User: The target is an ArnR1-like winged helix-turn-helix domain-containing protein from Chloroflexota.

Target sequence: MRLRDAHKALLIALQAGSRLQVHRDLDGAKIYQLHALGDATSQELPAAMVMYLERHGLIESNLKFPAATFLLTDKGVQLAAQLSGSSRTPMGPRNFSE

Starting minibinder: SKKPPPDDDDDDEEYEEAMDRLMKVIGPIYMKLRARAEAAAAAAAAGSSSGGSGVPPLTPRERQALEVLEPIYGNWLRKRAARQ

Computed backbone of the complex, before any changes:
Amino acid sequence: MRLRDAHKALLIALQAGSRLQVHRDLDGAKIYQLHALGDATSQELPAAMVMYLERHGLIESNLKFPAATFLLTDKGVQLAAQLSGSSRTPMGPRNFSE
Amino acid sequence: SKKPPPDDDDDDEEYEEAMDRLMKVIGPIYMKLRARAEAAAAAAAAGSSSGGSGVPPLTPRERQALEVLEPIYGNWLRKRAARQ
Repeated sequence: MRLRDAHKALLIALQAGSRLQVHRDLDGAKIYQLHALGDATSQELPAAMVMYLERHGLIESNLKFPAATFLLTDKGVQLAAQLSGSSRTPMGPRNFSE
Repeated sequence: SKKPPPDDDDDDEEYEEAMDRLMKVIGPIYMKLRARAEAAAAAAAAGSSSGGSGVPPLTPRERQALEVLEPIYGNWLRKRAARQ
């Protein structure tokens, strides 16, 4: 799996507390919005970017009605931590089945 | 065996627009983290906590976020400057 800079930035924004929501506009089309911490600003993101992260298991929808929020999965949290390049190899004490 | 990925498909314009939008959210986060890290480093170099009482050091997660965002934000700034 390869992450581009935009995917990395989105993961970090979510980890930092930004909220990624999906809702529908008046025509029923899905709108993905990233809300800054504190709701000061929001930015619409292309569906392809959001779906790439979901497809790779890095985020998941909470499936709430009428609007859903995407949350980092455990995999997403781990990957975001590894992106710094300063993390050690996966720690042996964290291995569950090795 | 690392072949260059074909990463210049149909996402050049959509990707750059999304990146610009993301940086509007990320920029403030990055600037705040960088300012806190710089303030904490200055305080540590001075060997005292005078005047820095409201500047806690970055948590490990915040430091990781800063380390990831710094090259991304810098690269984005360079690309924007080149587009002008």

Expert: All structures and binding outcomes here are computed predictions, not measurements.

User: True or false: D10L with N75R weakens the minibinder's predicted binding.

Expert: False, it is predicted to bind more strongly, and this variant becomes the reference, the design that new mutations build on. In a binder loop, Asp10 has no steady partner, whereas leucine lies against the target's nonpolar Pro46, Ala48 and Met49. On binder helix 2, Asn75 only grazes target Asp5, while the longer, positive arginine forms a salt bridge with it. Either change could explain the gain.

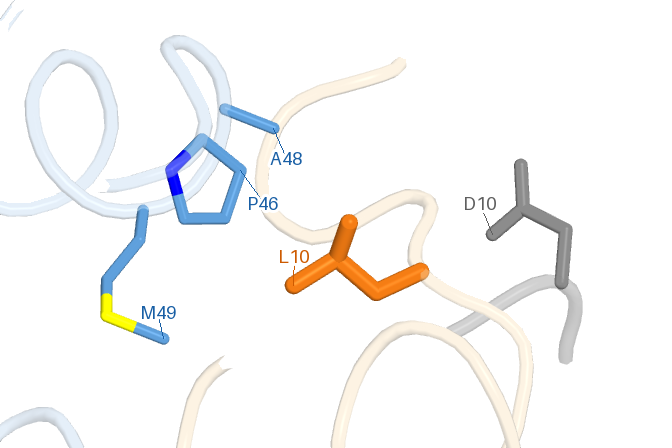
D10L beside target Pro46, Ala48 and Met49, with the old binder laid onto the new pose, the old side chain gray, the new one orange and target residues blue. Here and below, any dashes link polar atoms that lie close in one sampled model; the description keeps to bonds found in a majority of the models.

User: What do R21E and I72P together do to binding?

Expert: They weaken predicted binding sharply. On binder helix 1, Glu21 keeps arginine's contact with target Gln43 but loses its hydrogen bond to the Glu44 backbone. On helix 2, Ile72 rests against target Asp5 and Lys8, while proline makes no lasting contact and tends to disrupt helices. This trial cannot separate the two effects.

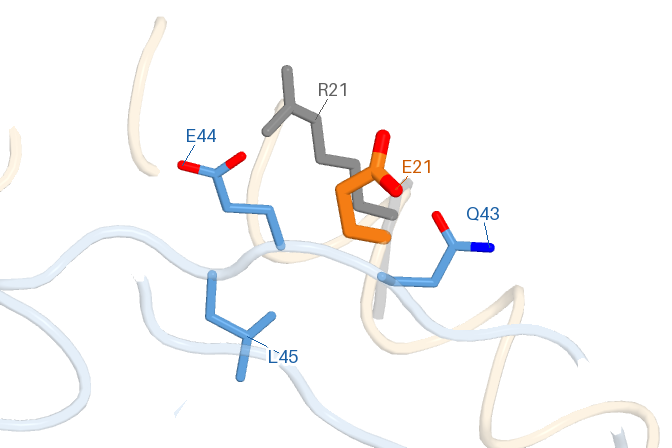
R21E with target Gln43, Glu44 and Leu45.

User: Is binding impaired by A18S with L22F?

Expert: Yes, the model has it badly impaired. On binder helix 1, Ser18 touches target Pro46 as alanine does. Phe22 keeps leucine's contacts with target Ala6, Ala9 and Leu10 and adds Leu45. However, the binder shifts, and its Asp8 loses a salt bridge to target Arg4. The ring may be too bulky, or polar serine may suit its nonpolar neighbour poorly.

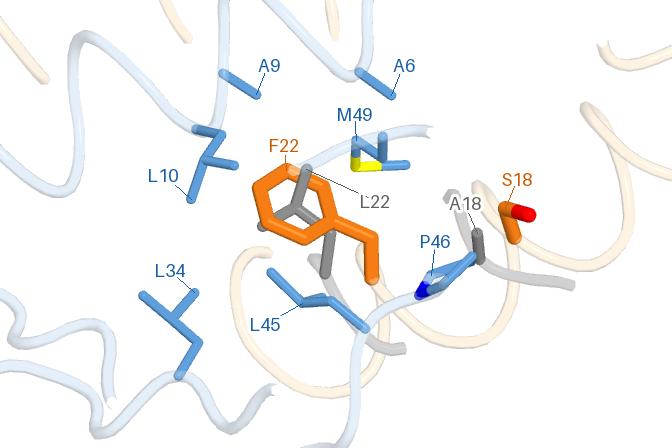
L22F and A18S among target Ala6, Ala9, Leu10, Leu45 and Pro46.

User: Is the L22M, R61H variant worth synthesizing if my goal is tighter binding?

Expert: Probably not; predicted binding looks unchanged, so the reference stays. Binder Met22 retains leucine's partners and also reaches target Leu45 and Met49, while His61 on helix 2 meets target Gln15 as arginine does. A flexible nonpolar chain seems acceptable at position 22, although touching more residues brings no evident benefit.

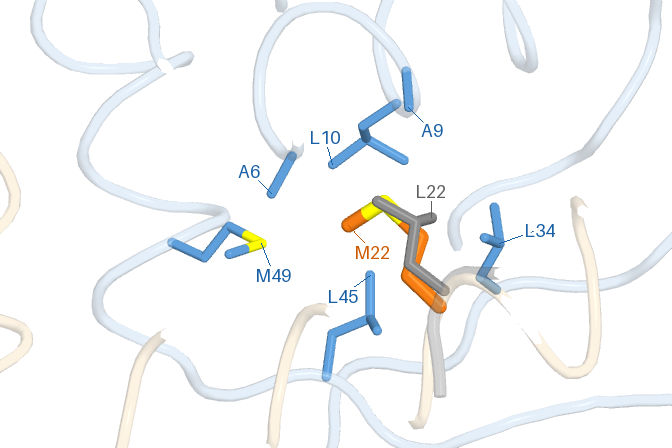
L22M among target Ala6, Ala9, Leu10, Leu45 and Met49.

User: Does the L22F, I26M variant bind less well than the reference?

Expert: Yes, far less well in the prediction. Binder Phe22 gives up target Ala6 and picks up Leu34, Leu45 and Met49. One helical turn along, Ile26 touches target Ala9 and Ala13, but methionine keeps only Ala13. Both trials containing Phe22 fare badly, which suggests that a rigid ring fits poorly here, though neither tests it alone.

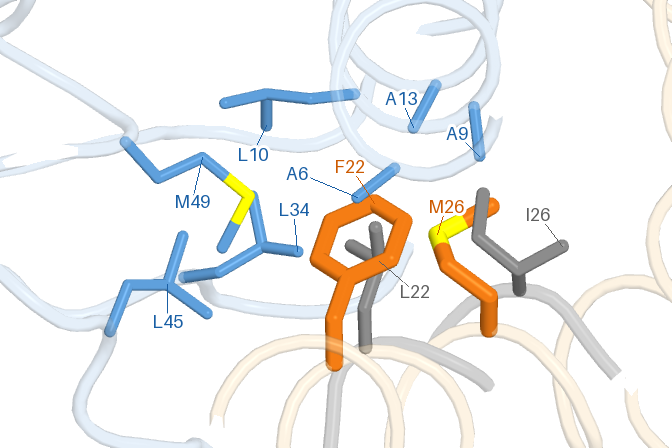
L22F and I26M with target Ala6, Ala9, Leu10, Ala13, Leu34, Leu45 and Met49.

User: True or false: P5A with V68I makes this a weaker binder.

Expert: False; its computed binding barely shifts, and neither mutation is kept. Binder position 5, in a loop, has no steady target contact as proline or alanine. On helix 2, Ile68 sits against target Ile12, Leu83 and Ser84 just as valine does, so this patch apparently has room for a slightly larger branched chain.

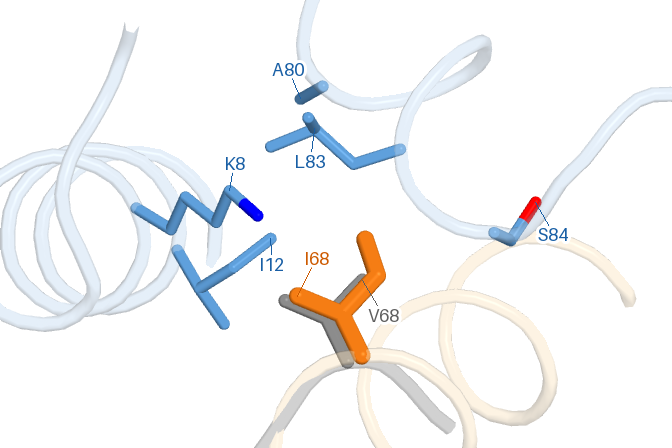
V68I with target Ile12, Leu83 and Ser84.

User: What does A18V with M19F do to binding?

Expert: It weakens modelled binding. On binder helix 1, Val18 adds target Met49 to alanine's contact with Pro46, and Phe19 keeps methionine's partners, target Asp5 and Ala6. Binder Leu22 exchanges target Ala9 for Leu45. These contacts don't clearly explain the decline; crowding or valine's lower preference for helices might contribute.

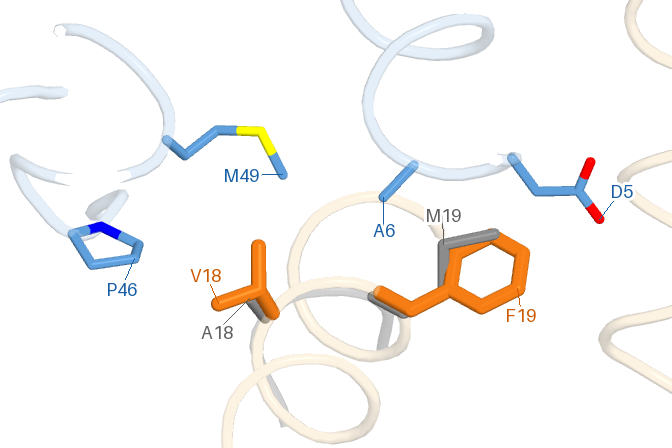
A18V and M19F with target Asp5, Ala6, Pro46 and Met49.

User: Is binding impaired by L22V with K24I?

Expert: No, it is predicted to be preserved, leaving the reference as it is. The binder's smaller Val22 keeps target Ala6 but trades Ala9 and Leu10 for Pro46 and Met49. Nearby, Lys24 leans on target Gln43, which isoleucine only brushes. Position 22 seems to accept several nonaromatic, hydrophobic shapes, and the lysine contact looks dispensable.

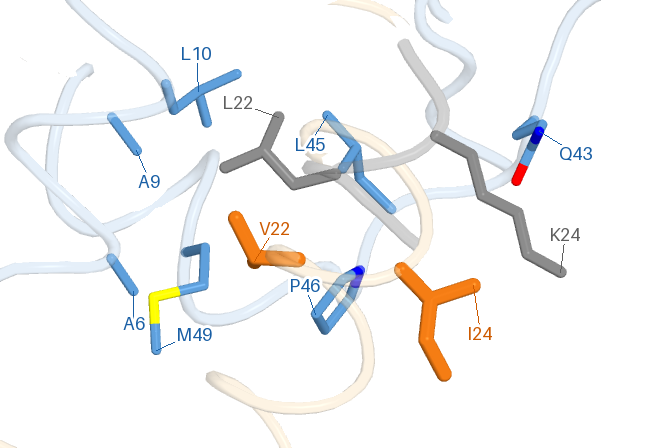
L22V and K24I with target Ala6, Ala9, Leu10, Gln43, Pro46 and Met49.

User: For tighter binding, is the L10V, Q64L variant worth making?

Expert: Probably not; expected binding is about the same, so it is set aside. Binder Val10 keeps target Ala48 but loses Pro46 and Met49, which binder Glu14 and Tyr15 pick up, perhaps compensating. On helix 2, Leu64 lacks glutamine's hydrogen bond to target Gln15 but still lies against Ala80, Ala81 and Ser84.

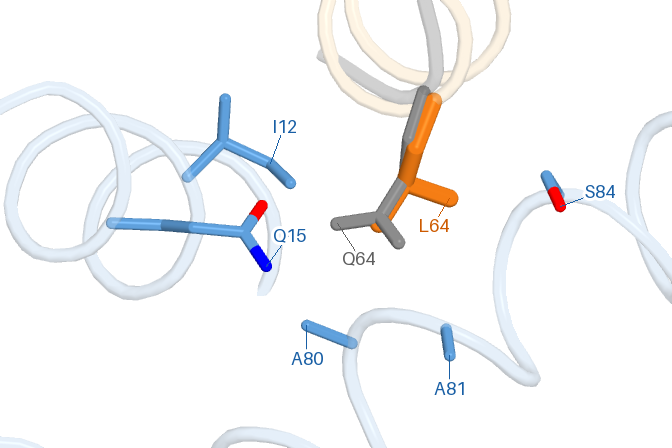
Q64L with target Gln15, Ala80, Ala81 and Ser84.

User: Does the Q64I, V68M variant bind the target less well than the reference?

Expert: Yes, it is predicted to bind less well. Binder Ile64 keeps only target Ala81, losing Ala80, Ser84 and the Gln15 hydrogen bond. Met68 retains valine's partners. Since the Leu64 variant also lacks that bond and holds steady, reduced packing at 64 or the longer chain at 68 is a likelier cause.

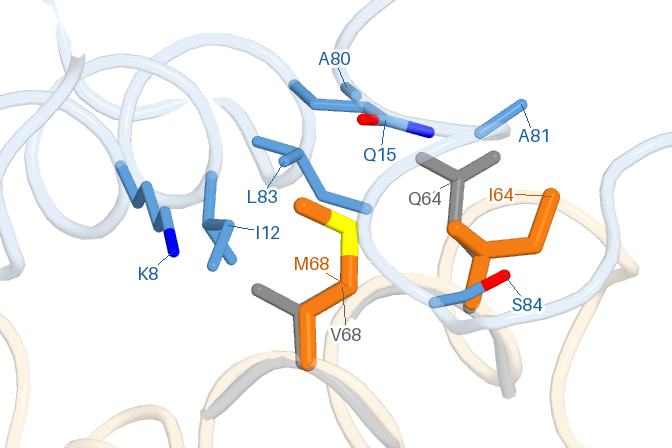
V68M and Q64I with target Ile12, Gln15, Ala80, Ala81, Leu83 and Ser84.

User: True or false: Q64R with R75Y makes binding weaker.

Expert: False; predicted binding hardly moves, and the reference stands. Binder Arg64 keeps target Ala81 and Ser84 but loses Ala80 and the bond to Gln15. Tyr75 merely skims target Asp5, where arginine forms a salt bridge. That bridge therefore seems nonessential, unless the other mutation offsets its loss.

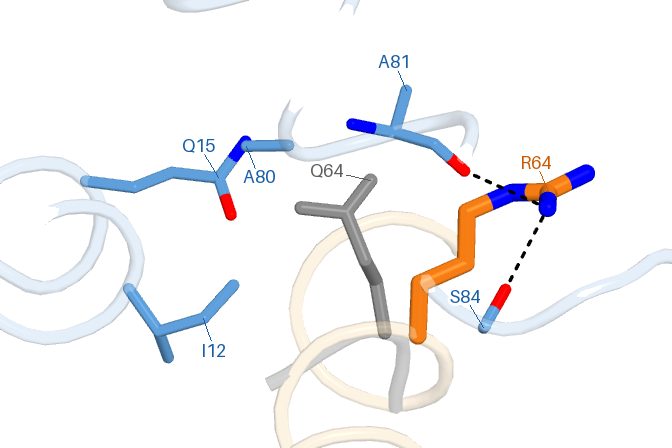
Q64R with target Gln15, Ala80, Ala81 and Ser84.

User: What happens to binding with R21I and V68Y?

Expert: It weakens greatly in the model. Binder Ile21 touches target Gln43 and Leu45 but cannot make arginine's hydrogen bond to the Glu44 backbone. Tyr68 keeps target Ile12 and Ser84, swaps Leu83 for Ala80 and hydrogen-bonds to the Ala81 backbone. The large ring may disturb helix 2, as binder Arg61, Gln64 and Leu69 all lose contacts, but either mutation could be responsible.

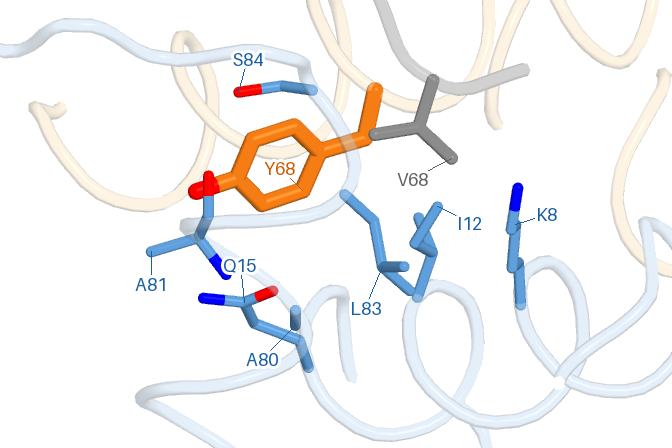
V68Y with target Ile12, Ala80, Ala81, Leu83 and Ser84.

User: Is binding impaired by D8W with V68Y?

Expert: Yes, severely, according to the prediction. In the binder loop, Trp8 keeps target His7 and Tyr52 and adds Ala6, but forfeits aspartate's salt bridge to Arg4. Tyr68 has valine's partners this time, yet binder Gln64 loses target Gln15 and Ala81. Two large declines sharing Tyr68 point toward excess bulk there, though the lost salt bridge may also matter.

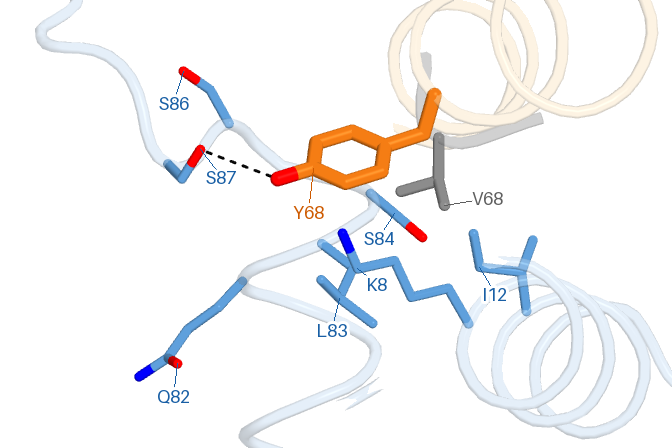
V68Y with target Lys8, Ile12, Leu83 and Ser84.

User: Is the R21E, E67S variant worth synthesizing for tighter binding?

Expert: Probably not; computed binding looks unchanged, and neither mutation carries forward. The binder settles differently, with Glu21 touching target Pro46 in place of arginine's Gln43 and Glu44. Position 67 on helix 2 scarcely reaches the target as glutamate or serine. Because R21E is tolerated here, I72P becomes the likelier cause of the decline when those two are paired.

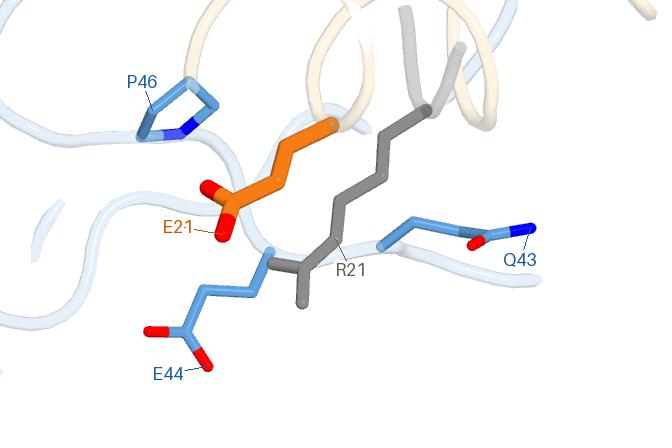
R21E with target Gln43, Glu44 and Pro46.

User: Does the D7P, I29N variant bind less well than the reference?

Expert: No, it is predicted to bind better and becomes the new reference. In the binder loop, Asp7 touches target Tyr52, while proline also reaches Arg2 and Arg4 and may stiffen the loop. On helix 1, Ile29's contact with target Ala16 gives way to a hydrogen bond from asparagine's amide to the target's Leu37 backbone. Either or both could supply the improvement.

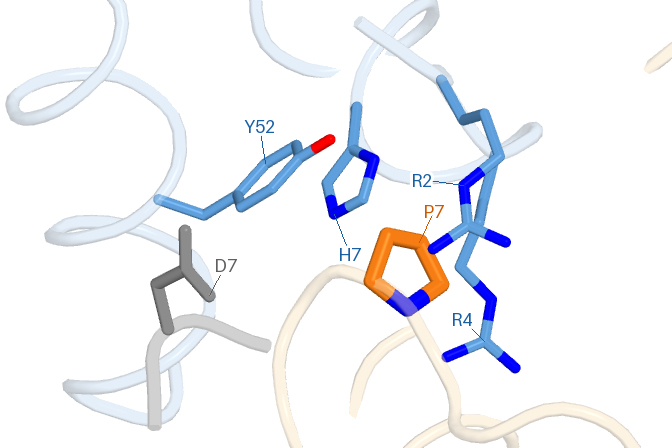
D7P with target Arg2, Arg4, His7 and Tyr52, the old binder laid onto the new pose.

User: True or false: adding K24R and L69R to this reference weakens binding.

Expert: True, predicted binding becomes much weaker. Binder Arg24 meets target Gln43 as lysine does. On helix 2, Leu69 nestles against target Ala9 and Ile12, whereas arginine only grazes Ile12 and Ala16. Binder Asn29 also loses its hydrogen bond, and Val68 loses target Leu83. A charge facing this nonpolar surface is the likelier problem, though it is not tested alone.

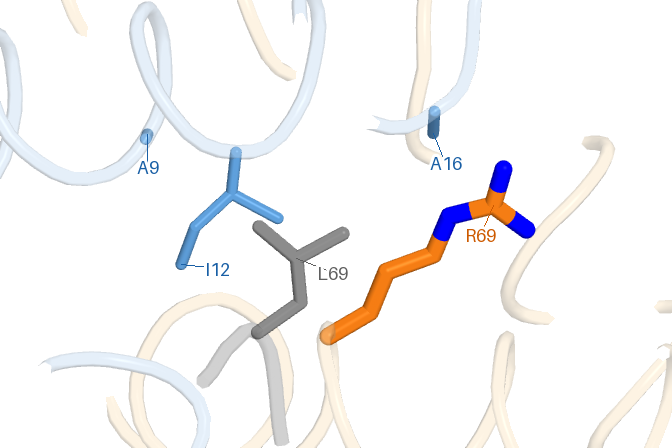
L69R with target Ala9, Ile12 and Ala16.

User: Which design comes out best overall?

Expert: The one carrying D7P, D10L, I29N and N75R. It is predicted to bind far better than the starting design, and its interface is modelled with confidence.

Final sequence: SKKPPPPDDLDDEEYEEAMDRLMKVIGPNYMKLRARAEAAAAAAAAGSSSGGSGVPPLTPRERQALEVLEPIYGRWLRKRAARQ

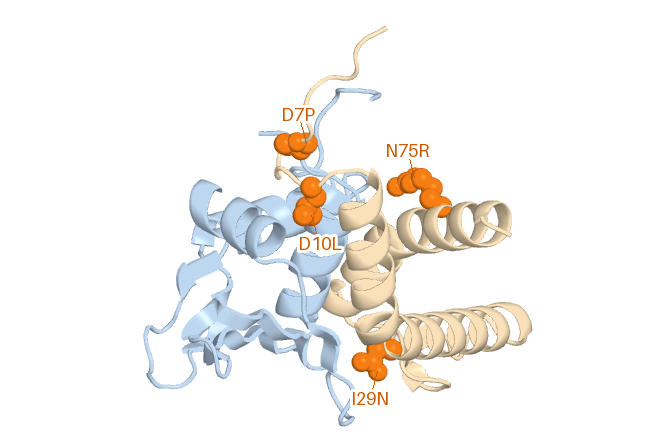
The whole final complex, with the target pale blue, the binder pale orange and side chains that differ from the start as orange spheres.

User: What does this target want from a binder?

Expert: The predictions favor a nonpolar centre built from moderately sized side chains, although paired mutations make each position's role an inference. Binder Leu22 covers target Ala6, Ala9 and Leu10, with methionine or valine tolerated in its place. Valine or isoleucine at binder position 68 suits target Ile12, Leu83 and Ser84. The binder's Ala18, Met19, Val25, Ile26, Leu69 and Ile72 extend this surface, and its Tyr15 hydrogen-bonds to the target backbone at Asp5 and Ala6.

Around that centre, the favored binder has Pro7 against target Arg2, Arg4 and Tyr52, acidic Asp8 paired with target Arg4, and nonpolar Leu10 against target Pro46, Ala48 and Met49. Its Asn29 bonds to the target's Leu37 backbone, and its Arg75 pairs with target Asp5, though that bridge appears replaceable. Binder positions 21, 24, 61 and 64 also allow some variety.

The predictions argue against aromatic rings at binder positions 22 and 68, proline at 72 and arginine at 69, as well as the pairs A18V with M19F and Q64I with V68M.